A binder for a patch of loops faces an awkward chemical problem. Charged, polar and greasy groups lie side by side, and any polar group that gets buried needs a partner to replace the water it loses. The patch here belongs to a protease complex subunit PrcB family protein from Flavobacteriaceae.

Target sequence: MRTRILLFLLGMGLLISCNNDDNADYQSTEINFTEIGKGALFGNGQEGISQSNLTISNTTEWQNLLTQLNSVHNTTDNFIETDINFNEFTVFAIFLEVKGQGWEIGTESVIENENNISVTTVENEGINLVMTQPFSIIKIQKTEKPIILE

Starting design, a helical minibinder of 68 residues: MWELLYLLIKAGVSREKRYEIVREVLKRLYEKHGVDEDLDEIVKGFMNEGDQNPQFFEIYKKRYEARQ

A model of the two together, with the target as the first chain:
Amino acid sequence: MRTRILLFLLGMGLLISCNNDDNADYQSTEINFTEIGKGALFGNGQEGISQSNLTISNTTEWQNLLTQLNSVHNTTDNFIETDINFNEFTVFAIFLEVKGQGWEIGTESVIENENNISVTTVENEGINLVMTQPFSIIKIQKTEKPIILE
Amino acid sequence: MWELLYLLIKAGVSREKRYEIVREVLKRLYEKHGVDEDLDEIVKGFMNEGDQNPQFFEIYKKRYEARQ
């Protein structure tokens, strides 16, 4: 089945979809995201957030995270927004390990695949020799698919 | 830089030699980024921060031990 049908050099087949029963040729697409905020937590772990990737789908989880982020300093003061409509959006937060030297993390792309959403990041080494815990937080359109860091 | 400093300490490199190695690496980093700063002040502060915060090395110690 797979080879010769997949290789139709074709231009012919009108495709409503490739097939009705299996989605073997699902086409991944890049989707829009908003980087709500990014920054660095203290290198001694005072905020109490472990290296992790968090999918946040409701206001209670989001408010708990914001409280934790602000437990030492007003970390979220530089966020572009903190009031998120979780009927329309899902939040994904990436917390790296503690590392020198002035590392930053940013989200490069978000790809929706058949069974998940893949987030790709960029990490940039700085020149500041301070130990910190870098993080980046984005929102995307609400999804029930698992979000993974690639 | 922190992993470099840890590895130099682990290897028994003297503090004077660690200073010189760290300074040279930082010099190259700053030249790459066009930064014109007092390297000696920064390296001195960096190594003093390491002296005062031995817990910063625990991550690198665990990495080193996991590779053995």

Every structure and outcome below is computed, and nothing has been measured. Each trial makes one change to the template, the best design so far. At the outset, the models cannot place the binder on the target with confidence.

What does F56I do in the binder's fourth helix? The ring it replaces has no dependable contacts.

Prediction: The variant scores below the template. It also lacks a reliable pose, so contacts offer no explanation.

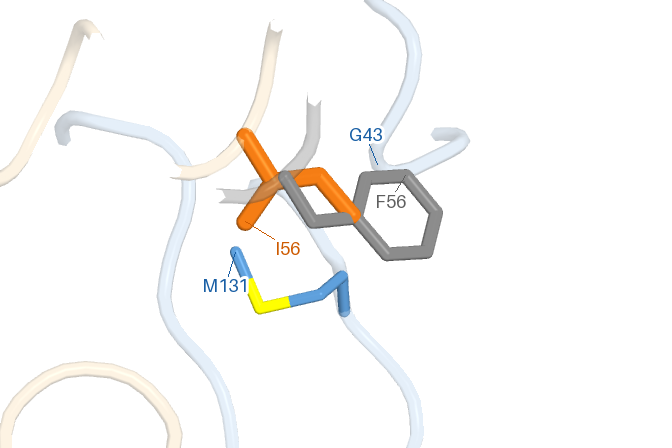
F56I near target G43 and M131, with the old side chain gray, the new one orange and target residues blue. These views use one predicted model apiece and draw its polar contacts as dashes; the text counts only contacts that most of the models share.

How does Y30W fare, enlarging a second-helix ring with no known partner?

Prediction: Tryptophan scores below tyrosine. The extra aromatic surface leaves the binder's placement uncertain.

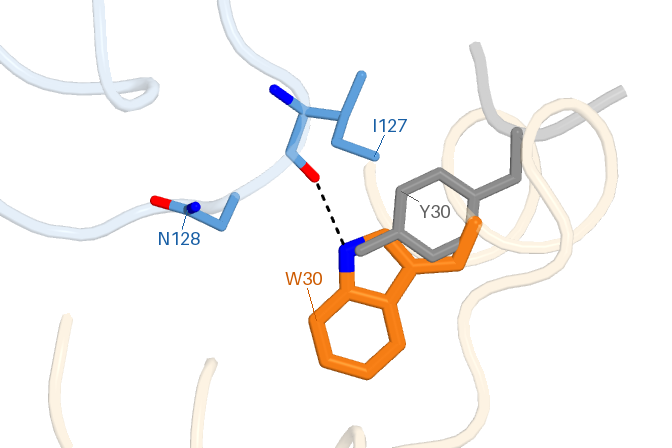
Y30W beside target I127 and N128.

What about M1I, at the binder's N-terminus, where methionine has no established contacts?

Prediction: This scores below the template. Isoleucine is still greasy, though branched and stiffer, and no clear pose emerges.

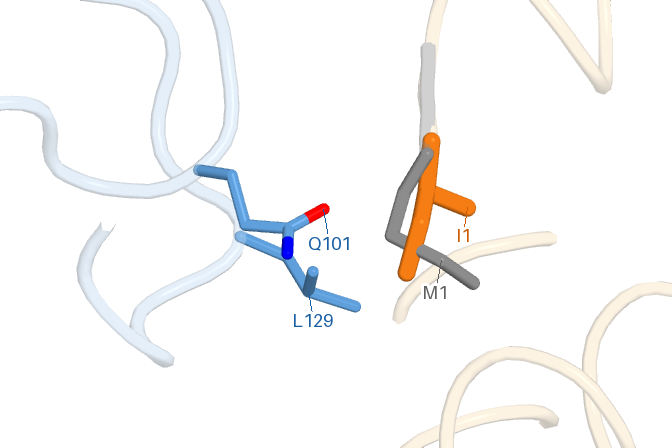
M1I with target Q101 and L129.

Does that same unplaced methionine do better as a polar residue, M1Q?

Prediction: Glutamine also scores below it, again without a trustworthy pose. Methionine stays, for reasons the models leave open.

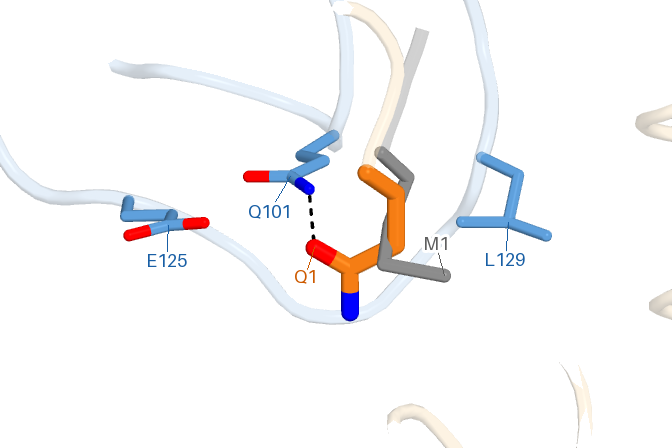
M1Q near target Q101, E125 and L129.

What happens with R63N, which swaps a fourth-helix arginine of uncertain contacts for a short, neutral amide?

Prediction: The two score about level. The binder remains unsettled, and the template keeps arginine.

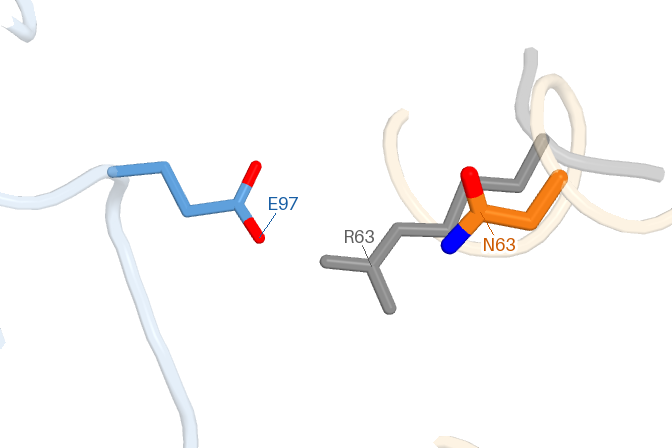
R63N beside target E97.

Does shape matter in L29I? This second-helix leucine has no assignable partner.

Prediction: The isomer scores below the template. Isoleucine generally suits helices less well, but with no firm pose that reason is a guess.

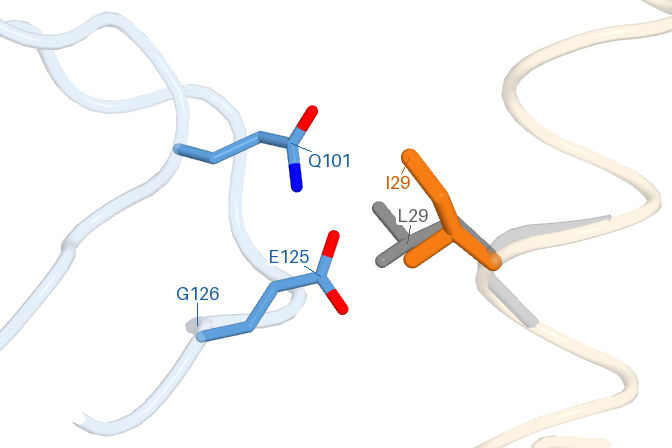
L29I with target Q101, E125 and G126.

How does H33Y do, one turn further along, where histidine's contacts are equally unknown?

Prediction: The larger ring scores below histidine, and the docking is still too uncertain to say why.

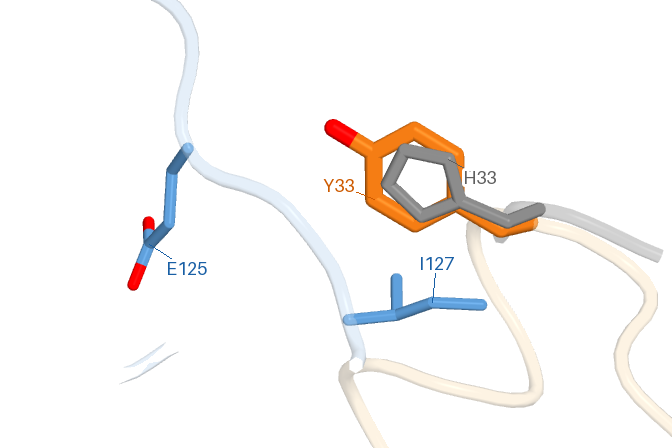
H33Y near target E125 and I127.

Can a flexible chain stand in for the unplaced second-helix tyrosine, as in Y30M?

Prediction: Methionine, like tryptophan, scores below the template and yields no dependable pose.

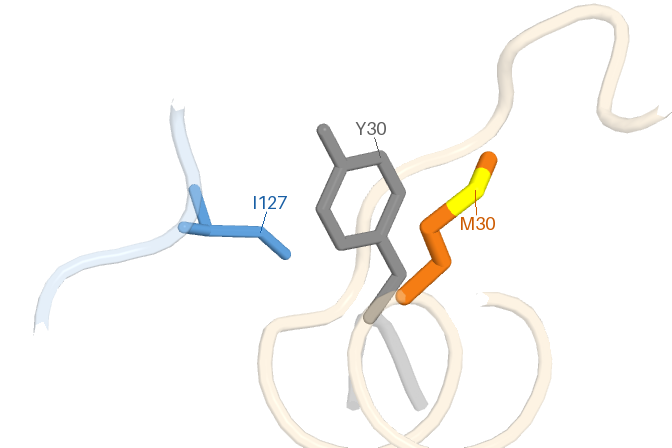
Y30M beside target I127.

What comes of F46E, an acid in place of a third-helix ring with no defined target contact?

Prediction: It scores below the template and stays unplaced. The charge may disturb the binder's own hydrophobic packing.

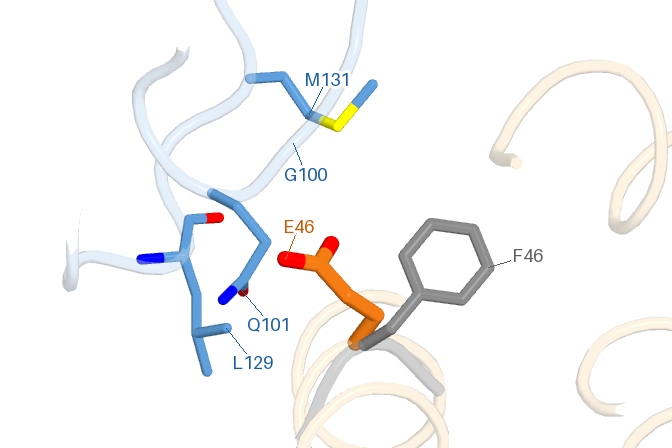
F46E with target G100, Q101, L129 and M131.

And R63Q, which gives the fourth helix a longer amide in place of that unpartnered arginine?

Prediction: Glutamine scores far above the template and is carried forward. The binder now has a credible pose, in which Q63 lies against target E97 and V98, hydrogen bonding to E97 and to the backbone of V98. Asparagine brought no gain, so removing the charge is not enough. Glutamine's extra carbon probably lets the amide reach these partners.

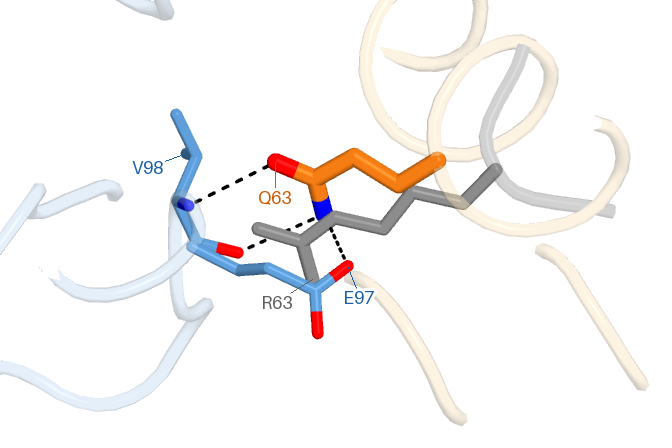
R63Q beside target E97 and V98.

What does I42Y do to the new template? This third-helix isoleucine only grazes target L129.

Prediction: The variant scores far below the template, and the pose becomes unreliable. So light a contact hardly explains that, and tyrosine may instead crowd the binder's own helices.

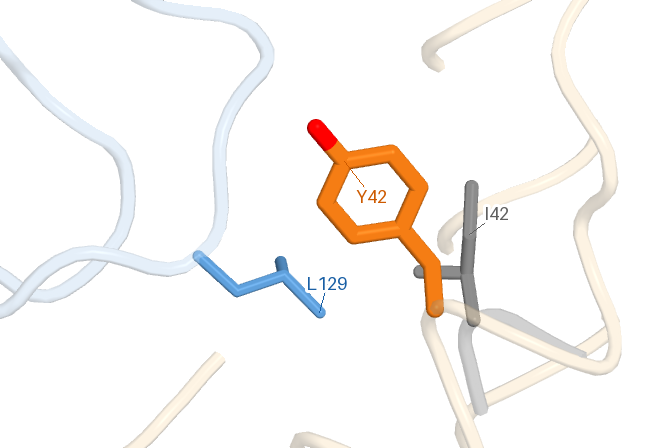
I42Y near target L129.

Does D51E matter, lengthening a third-helix acid that has no lasting contact with the target?

Prediction: It scores below the template. Glutamate finds no steady partner either, but the interface shifts. Binder Y30 gains packing and a hydrogen bond at target I127, and binder I59 meets target N44. Meanwhile binder M1 loses its backbone-to-backbone hydrogen bond with target G100, which may outweigh those gains.

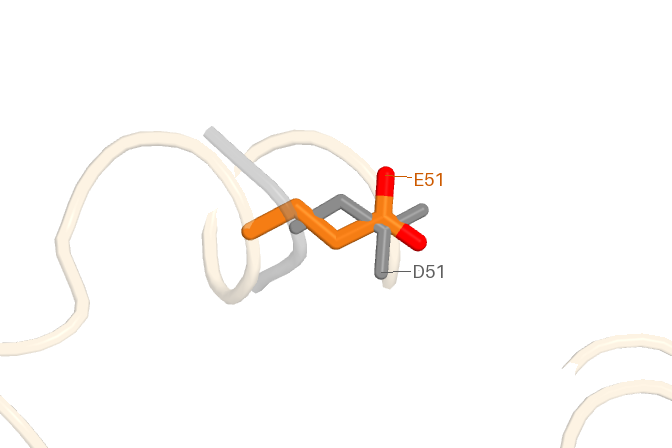
D51E, with no target residue close enough to draw.

How about Y30V, shrinking a second-helix tyrosine that just brushes target I127?

Prediction: Valine scores far below the template and leaves no convincing pose. All three replacements tried here have lost, perhaps because tyrosine supports the binder's fold. Its faint target contact explains little.

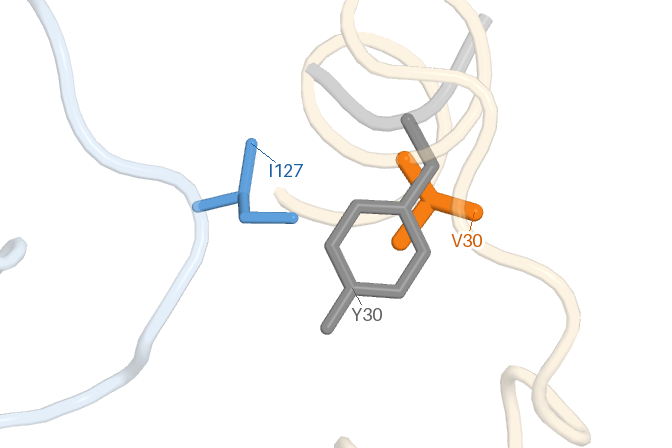
Y30V beside target I127.

What follows from L29E, where the second-helix leucine rests against target Q101 and E125?

Prediction: The acid scores far below the template, with no secure pose. It would probably bring a negative charge up against E125. Since isoleucine also lost earlier, leucine's shape may count as well as its neutrality.

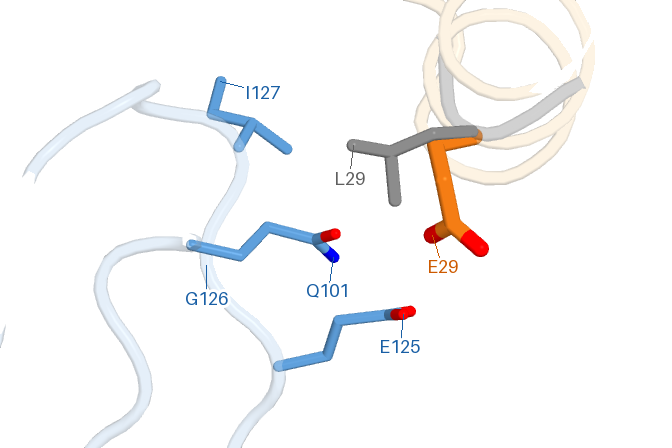
L29E with target Q101, E125, G126 and I127.

Can the second helix take K32L? The lysine forms a salt bridge with target E125.

Prediction: Leucine scores far below lysine, and the binder's position becomes doubtful. A hydrocarbon cannot pair with the acid, which suggests that the bridge helps anchor this helix.

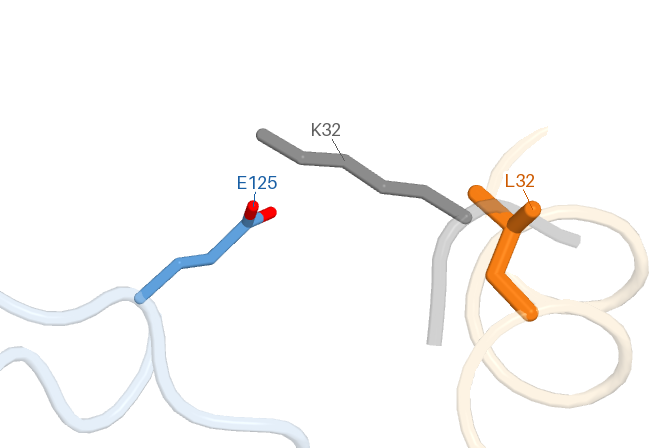
K32L beside target E125.

What does I59T do in the fourth helix, where isoleucine packs against target G45 and V98?

Prediction: Threonine scores below the template. It keeps V98 and hydrogen bonds to the backbone of target N44, but the G45 contact goes, as does the backbone bond between binder M1 and target G100. The new polar bond apparently cannot repay those losses.

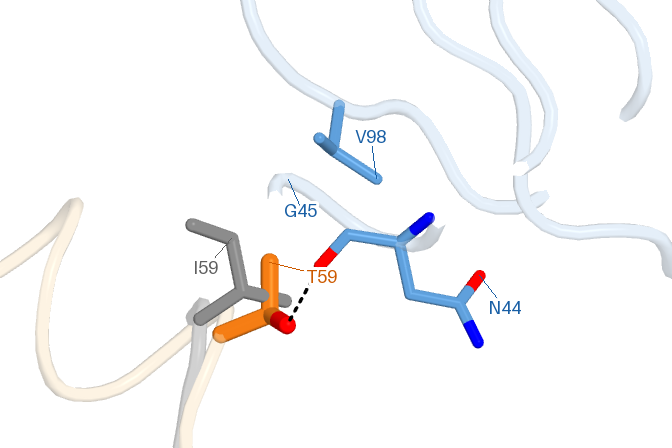
I59T among target N44, G45 and V98.

How does its neighbor respond to Y60E? The tyrosine lies against target V98, K99 and M131 and hydrogen bonds to the K99 backbone.

Prediction: This change scores below the template. Glutamate touches only M131 and forms no salt bridge with K99. Binder M1 trades its G100 backbone bond for one to target Q101, and binder I59 picks up target N44. Losing the ring's broad packing is the likely cost.

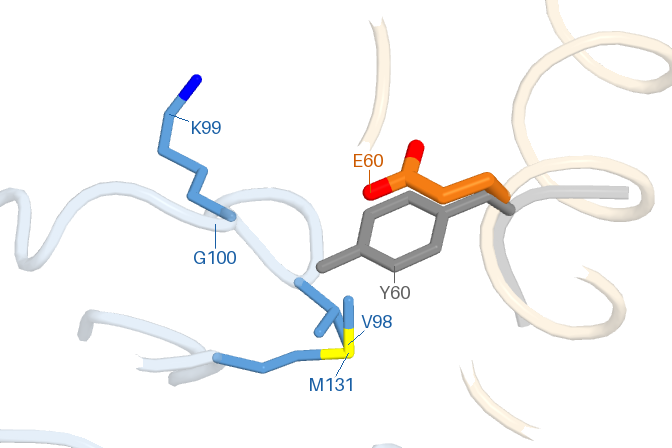
Y60E with target V98, K99, G100 and M131.

What if K32E reverses the charge of the lysine paired with target E125?

Prediction: The variant scores far below the template. Two acids now sit close together, and binder H33 loses its hydrogen bond to E125, although binder M1 gains one to target Q101. Together with K32L, this points to a need for positive charge here.

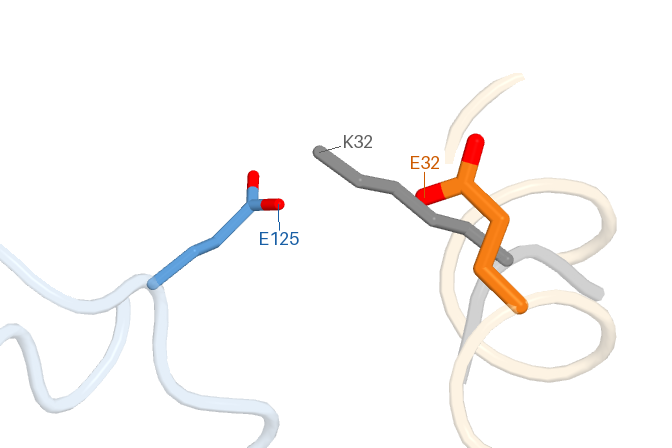
K32E beside target E125.

What does Y60F do? It removes only the hydroxyl from the tyrosine that covers target V98, K99 and M131 and bonds to the K99 backbone.

Prediction: Phenylalanine scores far above the template and replaces it. The hydrogen bond is gone, but the ring keeps all three packing partners and adds target G100. Binder M1 and L29 stop packing on target Q101, while M1's backbone bonds to it and binder H33 settles against target E125. Given the glutamate result, the ring seems to be what matters, and it may sit more snugly without a hydroxyl to accommodate.

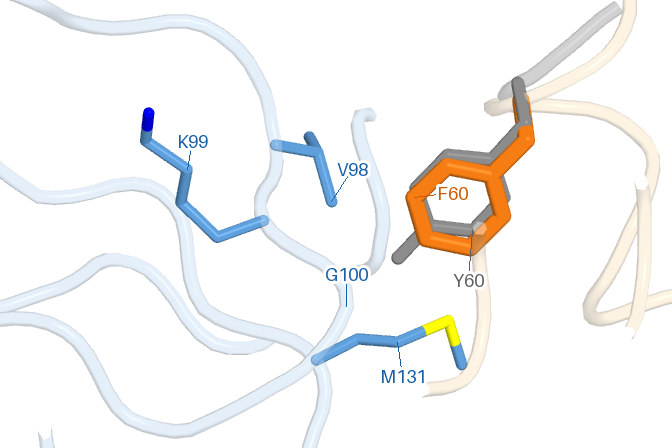
Y60F among target V98, K99, G100 and M131.

The best design overall carries Y60F/R63Q. It scores far above the start and has a confidently predicted interface.

Final sequence: MWELLYLLIKAGVSREKRYEIVREVLKRLYEKHGVDEDLDEIVKGFMNEGDQNPQFFEIFKKQYEARQ

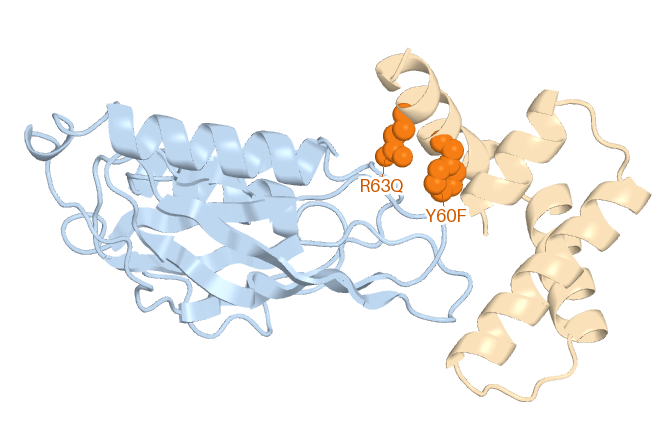
The final complex, with the target pale blue, the binder pale orange and the changed side chains as orange spheres.

What does this target want? Along its loop from E97 to G100, the predictions favor a fourth helix that combines greasy packing with well-placed polar groups. Binder position 60 does best with a plain aromatic ring over target V98, K99, G100 and M131, and position 59 with isoleucine against V98. Position 63 favors glutamine, long enough to reach the V98 backbone. In the final model, binder R67 adds a salt bridge to target E97, though no trial tests it.

At target E125, the predictions favor lysine at binder position 32, flanked by L29 and H33, which also pack on target I127, as does binder V35. Binder M1, L26 and F46 cover target L129, while W2 and F56 meet target M131. The backbones of M1 and W2 hydrogen bond to target G100, and three lower-scoring variants lose the M1 bond.

The predictions argue against acids facing E125, against removing its lysine partner, and against trading hydrophobic packing for polar side chains at positions 59 and 60. They also favor keeping binder Y30 and I42, where changes can be very costly even though these residues scarcely meet the target.